# Nanobody variants against an Enterobacter photo-lyase-related protein

The target is a deoxyribodipyrimidine photo-lyase-related protein from Enterobacter, or possibly one domain of it: MTELRLILGDQLNPHHSWFDACNPNVIYVMLELRAETAYVLHHAQKVIAIFAAMRAFASALKEKGHRVRYVRLSDGSNRGALEDNLNALVAHYGADRVIWQEPDEWRLDTQLQAWANAASVETACVSSEHFFTHP

The starting nanobody (VHH) is: QVQLQESGGGLVQAGGSLRLSCAASGSISGIYHASWYRQAPGKQREWVATMFRSGRISYASSVEGRFTLSRDNAKNTVYLQMNSLKPEDTAVYYCDLLDSWNDYWGQGTQVTVSS

Here is the predicted structure of the unmutated complex.
Amino acid sequence: MTELRLILGDQLNPHHSWFDACNPNVIYVMLELRAETAYVLHHAQKVIAIFAAMRAFASALKEKGHRVRYVRLSDGSNRGALEDNLNALVAHYGADRVIWQEPDEWRLDTQLQAWANAASVETACVSSEHFFTHP
Amino acid sequence: QVQLQESGGGLVQAGGSLRLSCAASGSISGIYHASWYRQAPGKQREWVATMFRSGRISYASSVEGRFTLSRDNAKNTVYLQMNSLKPEDTAVYYCDLLDSWNDYWGQGTQVTVSS
Repeated sequence: MTELRLILGDQLNPHHSWFDACNPNVIYVMLELRAETAYVLHHAQKVIAIFAAMRAFASALKEKGHRVRYVRLSDGSNRGALEDNLNALVAHYGADRVIWQEPDEWRLDTQLQAWANAASVETACVSSEHFFTHP
Repeated sequence: QVQLQESGGGLVQAGGSLRLSCAASGSISGIYHASWYRQAPGKQREWVATMFRSGRISYASSVEGRFTLSRDNAKNTVYLQMNSLKPEDTAVYYCDLLDSWNDYWGQGTQVTVSS
């Protein structure tokens, strides 16, 4: 069983329970999307910093032994939209399931729920674990 | 644009050995992980072994002690030495190489272990 786990740019928490142990059947997915660059247009330094943090987080996960697929903004394989990238990755890995952490933004939450309703694979949303208490 | 070619599969009797090779057709500098997976008919794909950039190697419990993963950096080739083969090792074996951004899969090589 192959499971994709989407990590959003504001979910760079190395203490999340997802990362407690390596699971070779899990691939973490991180995407640099053009829509996010347009959303924060007049804050170019902030966008650059977010992508730099995401790349560093991906490197740290890989150093620990986790499988990570990182799609850069410049990659020819980047389809531009969140949904199109998720569909392509599901097909590429033959994934049986896609999981994401609950987004803080309603826009992303709505987008992911709509994608899930149309998806041909099992989907789930789990806690982001940055609530008031930590294990 | 890297292409992988698995080879070394075949038919072997139980207790026998095979060495699988995974050769890349282009530059694969910066590989983080090199892994082998296998898929038996009617079953889900199963992880077999991973070599990390640090040199650490991890094996599935079902193959530990019998299989050995190694690498020839000069040839951009990863090997899986499979000893003491069992009928349950019968599967198509796939190589997976992960670099900074991408992962690459081969077409697989068939291993058949007769009892």

The target site spans a helix carrying Arg55, Ser59, Lys62 and Glu63, the following loop and strand from Gly65 to Arg72, and patches around Pro24 and Tyr93. It is rich in basic side chains.

All structures here are modelled, and every gain, loss or lack of change is a computational estimate rather than a measurement. Each variant is built on and compared with the baseline, the best design so far. Mutated residues always belong to the nanobody, and their partners to the target.

## His33Phe + Asp96Asn + Trp101Tyr

In CDR1, His33 touches target Lys62 and Gly65. In CDR3, Asp96 forms a salt bridge with Arg67, and Trp101 lies against Arg55, Tyr70 and Arg72. The variant underperforms in silico. It has no reliable pose, so the loss cannot be traced to any one mutation.

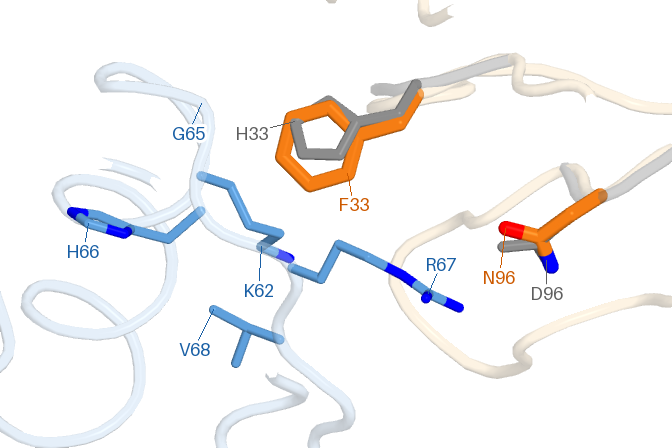
His33Phe and Asp96Asn are laid onto the baseline pose near target Lys62, Gly65 and Arg67, with old side chains gray, new ones orange and target residues blue. Throughout, dashed lines are the polar contacts of just the one model drawn; the text counts only contacts that most of the models share.

## Leu98Tyr + Ser100Asp

CDR3 Leu98 grazes target Lys62, Arg67 and Val68, while the backbone of Ser100 hydrogen-bonds to Lys62. Predicted binding is reduced. The pose is too uncertain to show whether added bulk or added charge is responsible.

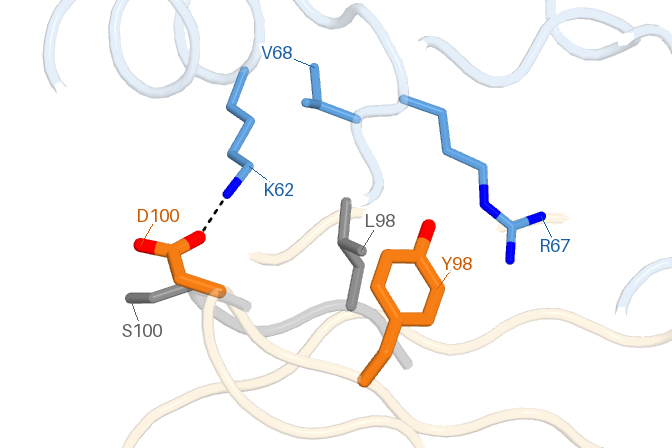
Leu98Tyr and Ser100Asp are shown with target Lys62, Arg67 and Val68.

## His33Tyr + Ser35Thr + Trp101Tyr

His33 hydrogen-bonds to the target's Lys62 backbone, nearby Ser35 has no steady partner, and Trp101 rests on Arg55, Tyr70 and Arg72. This combination underperforms in silico and cannot be placed with confidence. Like the first variant, it alters His33 and shrinks Trp101, either of which may be costly.

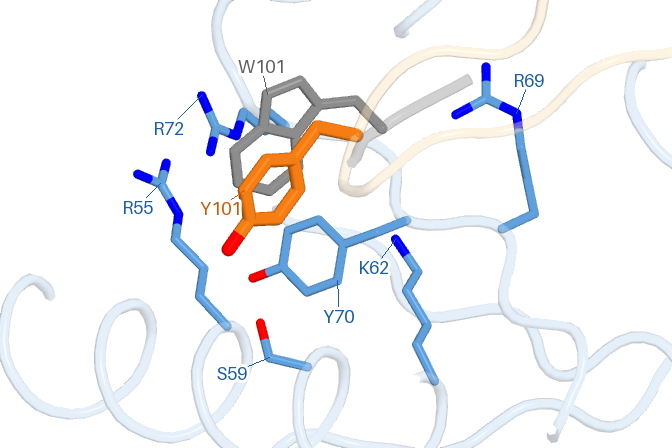
Trp101Tyr is shown with target Arg55, Tyr70 and Arg72.

## Arg56Gln + Leu98Glu

Arg56 in CDR2 makes no lasting contact, and Leu98 only brushes target Lys62, Arg67 and Val68. Predicted binding is improved, and this variant becomes the baseline.

Glu98 forms a salt bridge with Arg67, while Gln56 remains unengaged. The pose shifts: nanobody His33 moves its hydrogen bond from the Lys62 backbone to that of Gly65 and settles against Arg67, and framework Gln44 reaches target Gly94. The new charge pair is the likeliest cause, although removing an arginine may also help against a basic site.

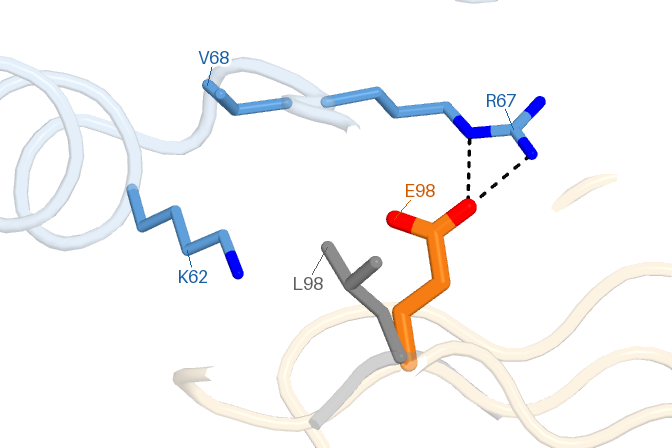
Leu98Glu is shown with target Lys62, Arg67 and Val68.

## Asp96Asn + Ser100Asp

Asp96 pairs with target Arg67, and the Ser100 backbone bonds to Lys62. Predicted binding is sharply reduced, with no dependable pose. Both mutations appear in earlier losing variants, but neither is tested alone.

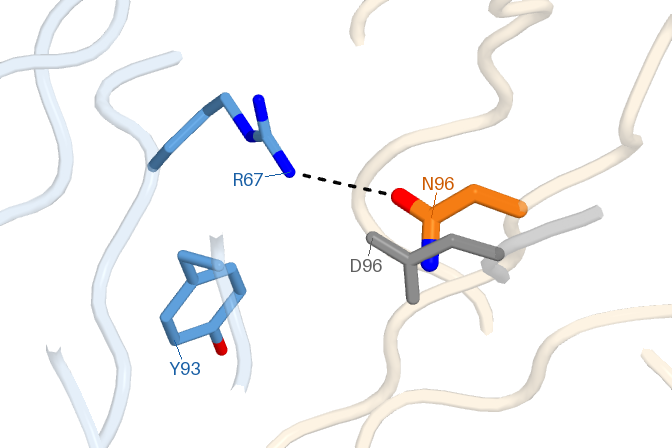
Asp96Asn is shown with target Arg67 and Tyr93.

## Asp99Thr

Asp99 in CDR3 contacts target Lys62 through its backbone. The threonine variant underperforms in silico. That bond survives and nanobody Ser35 gains one to Arg67, but Asn102 loses its bond to target Arg72, and Asp103 its bond to His92. Aspartate may therefore help position the rest of the loop.

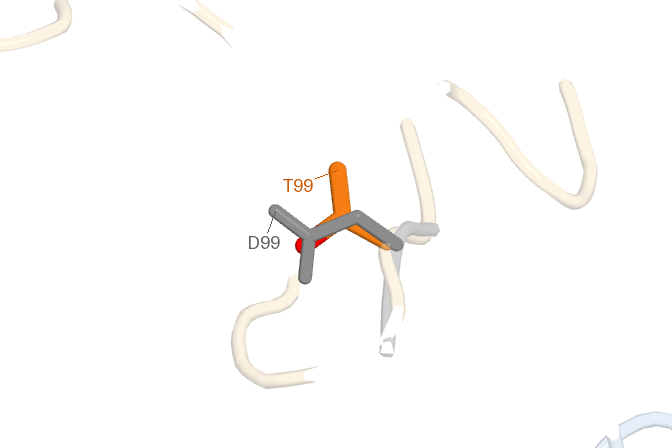
Asp99Thr is shown with no target residue close enough to draw.

## His33Tyr + Ser35Thr + Phe52Lys

His33 contacts target Gly65 and Arg67, Ser35 just reaches Arg67, and Phe52 in CDR2 leans on Pro24. Predicted binding is essentially unchanged, so the baseline stays.

Tyr33 still lies against Arg67 and bonds to the backbone from Gly65 to Arg67, while Thr35 bonds to Arg67. Lys52 only skims Gly65, and nanobody Trp47 and Ser58 lose Pro24. The gains and losses plausibly cancel.

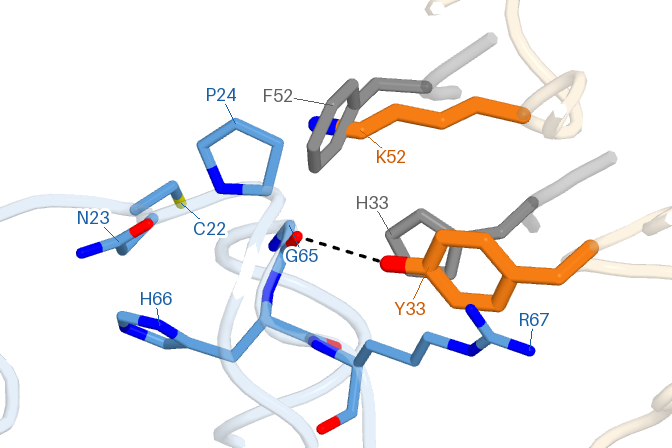
His33Tyr and Phe52Lys are shown with target Pro24, Gly65, His66 and Arg67.

## Asp96Val + Ser100Gln + Asp103Glu

Asp96 pairs with target Arg67, Ser100 bonds to Lys62, and Asp103, late in CDR3, engages Arg69, His92 and Tyr93. The variant outperforms the baseline in silico, and all three mutations are carried forward.

Gln100 keeps the backbone bond and adds a hydrogen bond to Ser59. Glu103 retains the Arg69 salt bridge and the bonds to His92 and Tyr93, and also rests against Tyr93. Longer side chains may reach these partners better, though no mutation is isolated. Val96 gives up its salt bridge, perhaps affordably because Glu98 also pairs with Arg67.

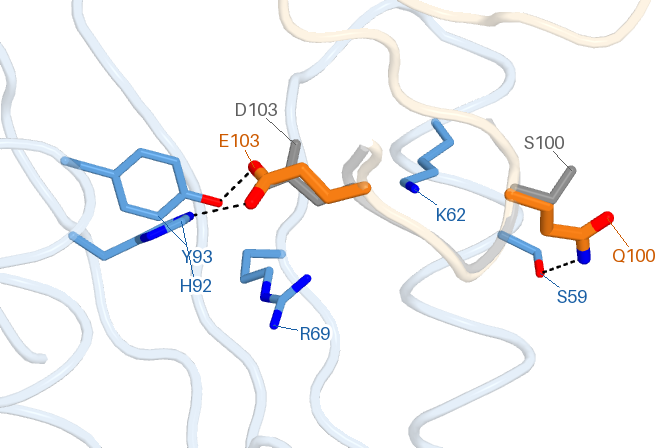
Ser100Gln and Asp103Glu are shown with target Ser59, Lys62, Arg69, His92 and Tyr93.

## Arg53Phe + Asn102Lys + Glu103Leu

Arg53 in CDR2 forms a salt bridge with target Glu63, Asn102 bonds to Arg72, and Glu103 pairs with Arg69. The variant underperforms heavily in silico. No trustworthy pose emerges, but removing charge pairs and putting lysine near an arginine are both plausible penalties.

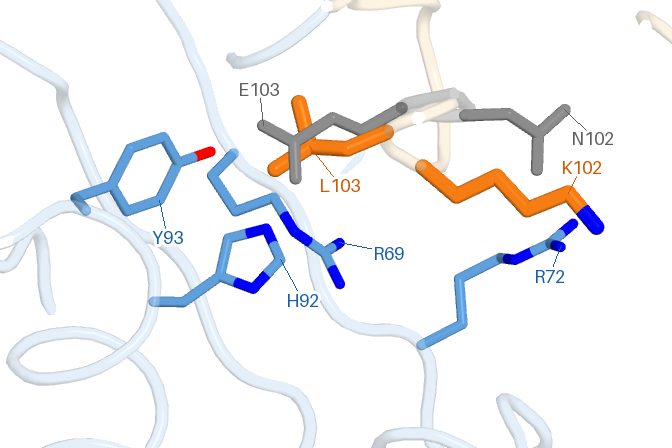
Asn102Lys and Glu103Leu are shown with target Arg69, Arg72, His92 and Tyr93.

## Phe52Leu + Glu98Phe + Trp101Ile

Phe52 touches target Pro24 and Arg67, Glu98 pairs with Arg67, and Trp101 covers Arg55, Tyr70 and Arg72. Predicted binding is greatly reduced, and the pose is unresolved. Losing the acid or the broad indole ring could explain this.

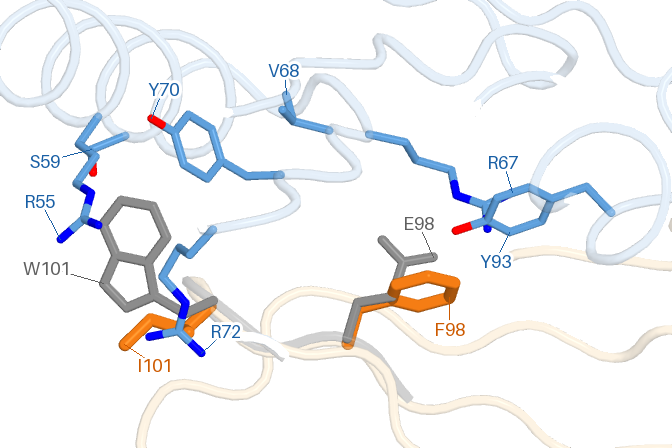
Glu98Phe and Trp101Ile are laid onto the baseline pose near target Arg55, Arg67, Tyr70 and Arg72.

## His33Thr + Ser35Tyr

His33 sits against target Gly65 and Arg67 and bonds to the His66 backbone, while Ser35 scarcely meets Arg67. The result is a large reduction in predicted binding.

Tyr35 engages Arg67, but Thr33 has no steady partner, and in the shifted pose nanobody Tyr32 loses target Glu63. A smaller residue at 33, a bulkier one at 35, or both may unseat CDR1.

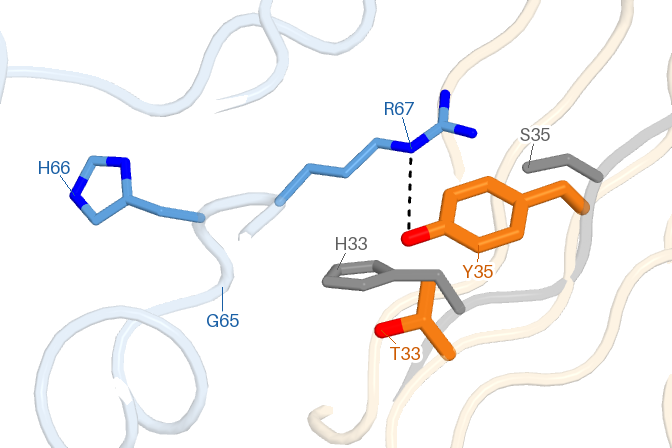
His33Thr and Ser35Tyr are shown with target Gly65, His66 and Arg67.

## Glu98Tyr + Glu103Tyr

These glutamates form salt bridges with target Arg67 and Arg69, respectively. With tyrosines in their place, predicted binding is strongly reduced. The new contacts are uncertain, but the loss of negative charge facing the arginines is a likely cause.

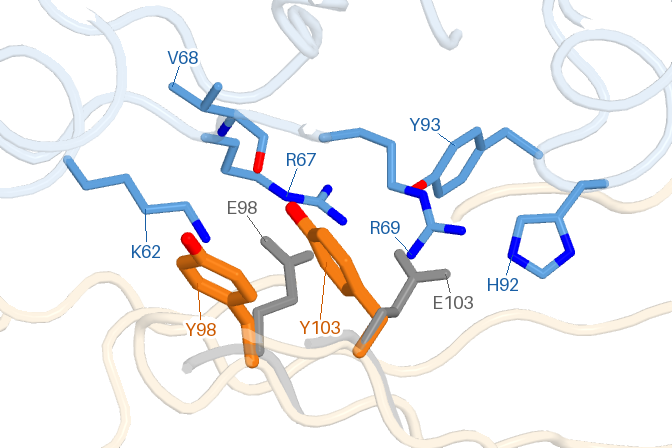
Glu98Tyr and Glu103Tyr are laid onto the baseline pose near target Arg67, Arg69, His92 and Tyr93.

## Phe52Tyr + Glu98Ile + Asp99Glu

Phe52 rests on target Pro24 and Arg67, Glu98 pairs with Arg67, and the Asp99 backbone bonds to Lys62. In silico, the variant underperforms by a wide margin and yields no reliable pose. Every variant that removes Glu98 fares this poorly, which implicates its salt bridge, although other mutations always accompany it.

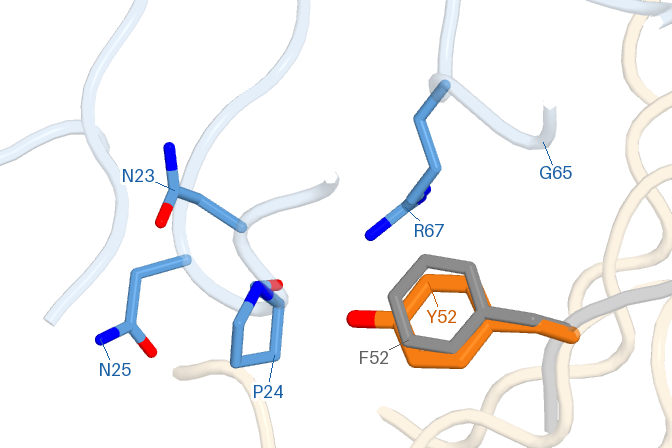
Phe52Tyr is laid onto the baseline pose near target Pro24, Gly65 and Arg67.

## Phe52Asn

The Phe52 ring contacts target Pro24 and Arg67. Asparagine outperforms it in silico and joins the baseline.

Asn52 has no steady contact of its own. However, nanobody Thr50 now meets Pro24, Trp47 meets Asn25, and the His33 hydrogen bond returns from His66 to Gly65. Removing the ring may let these neighbours settle closer to the target.

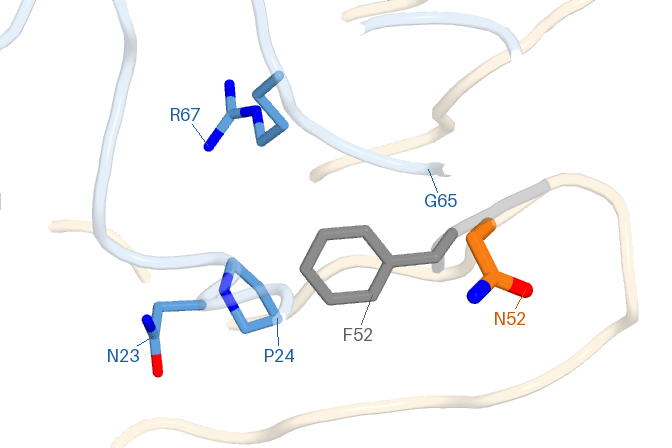
Phe52Asn is shown with target Asn23, Pro24, Gly65 and Arg67.

## His33Asn

His33 bonds to the target's Gly65 backbone and lies against Arg67. This single mutation greatly reduces predicted binding.

Asn33 bonds to the Lys62 backbone instead, and the pose shifts. Nanobody Glu98 gains a salt bridge with Lys62, but Tyr32 loses its bond to Glu63, and Gln44 leaves Gly94. A ring at 33 probably helps hold the nanobody's orientation, consistent with tyrosine being tolerated in the Phe52Lys combination.

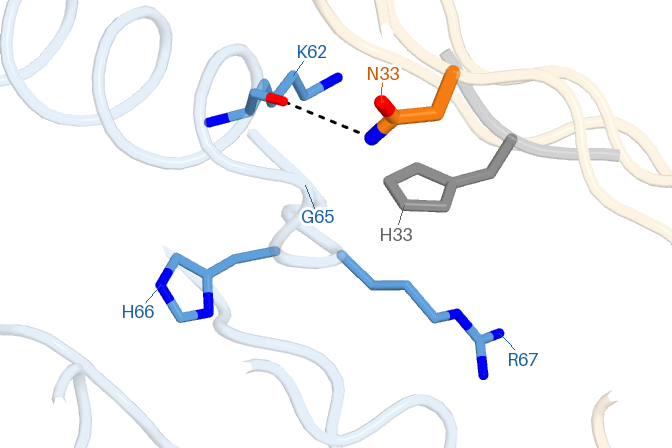
His33Asn is shown with target Lys62, Gly65, His66 and Arg67.

## Glu103Phe

Glu103 pairs with target Arg69 and hydrogen-bonds to His92 and Tyr93. Phenylalanine underperforms severely in silico. Its ring fits against Val68, Arg69 and Tyr93, but nonpolar contact apparently cannot replace the salt bridge and hydrogen bonds.

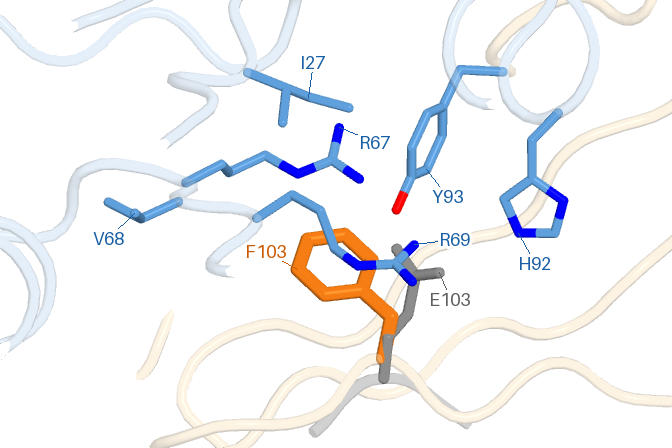
Glu103Phe is shown with target Val68, Arg69, His92 and Tyr93.

## Ser35Glu + Trp101Met + Glu103Val

Ser35 lightly touches target Arg67, Trp101 covers the Tyr70 patch, and Glu103 engages Arg69, His92 and Tyr93. Predicted binding is much reduced, with no clear pose. Given the Glu103Phe result, losing that glutamate could suffice, though the other mutations may contribute.

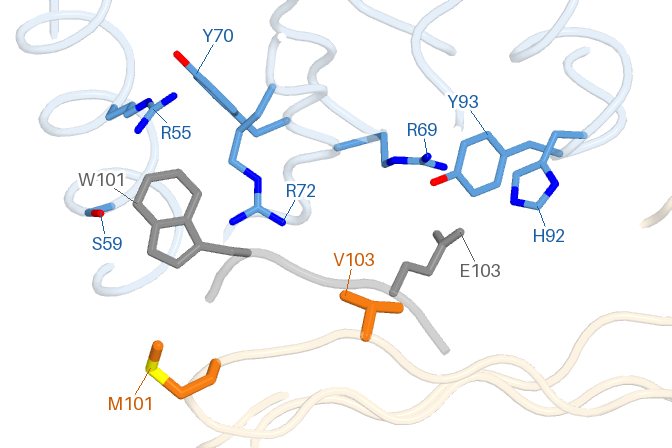
Trp101Met and Glu103Val are laid onto the baseline pose near target Arg55, Arg69, Tyr70, Arg72 and Tyr93.

## Tyr32Lys

Tyr32 in CDR1 lies along target Lys62 and Glu63 and hydrogen-bonds to the latter. The variant underperforms in silico. Lys32 forms a salt bridge with Glu63 while nanobody Arg53 loses its own, so the mutation seems to trade one charge pair for another at the cost of the ring's packing.

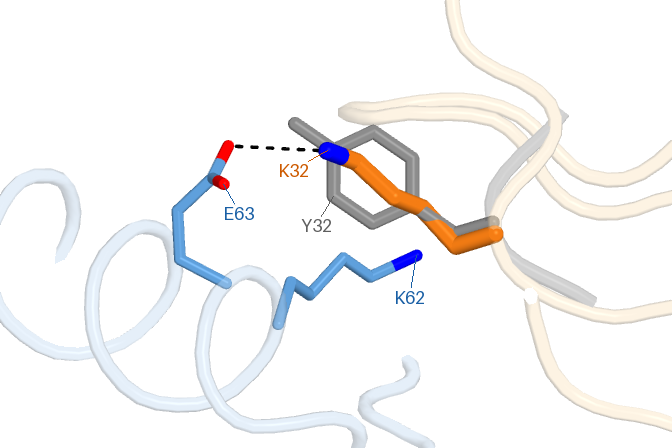
Tyr32Lys is shown with target Lys62 and Glu63.

## Phe52Asn + Arg56Gln + Asp96Val + Leu98Glu + Ser100Gln + Asp103Glu

The best design carries these mutations and far outperforms the starting nanobody in silico, with a confidently modelled interface. Its sequence is: QVQLQESGGGLVQAGGSLRLSCAASGSISGIYHASWYRQAPGKQREWVATMNRSGQISYASSVEGRFTLSRDNAKNTVYLQMNSLKPEDTAVYYCVLEDQWNEYWGQGTQVTVSS

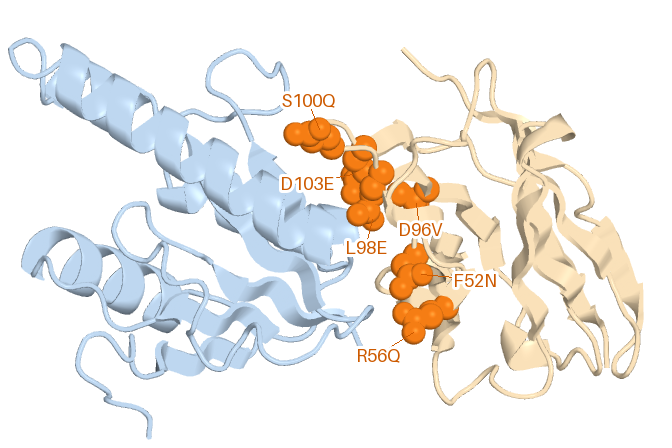
The final complex is shown with the target pale blue, the nanobody pale orange and side chains that differ from the start as orange spheres.

## What this target wants from a binder

The predictions favor a CDR3 with glutamates at 98 and 103, facing target Arg67 and Arg69. The evidence is most direct at 103, which also bonds to His92 and Tyr93. Between them, aspartate is preferred to threonine at 99. Gln100 reaches target Ser59, Trp101 spreads a large ring over Arg55, Tyr70 and Arg72, and Asn102 bonds to Arg72, though these positions are tested only in combinations.

In CDR1, the predictions favor tyrosine at 32 and a ring that can hydrogen-bond at 33, such as histidine. In CDR2, Arg53 pairs with target Glu63, and a small polar asparagine at 52 is preferred to phenylalanine. Framework Tyr37, Gln44, Arg45, Trp47 and Trp105 extend the interface but are never varied.

Changes to avoid include hydrophobic or aromatic replacements for either glutamate, small side chains at 33 and lysine at 32. Shrinking Trp101 or placing aspartate at 100 also looks unfavorable, on weaker evidence. A new local contact does not ensure better predicted binding, especially when it displaces contacts elsewhere.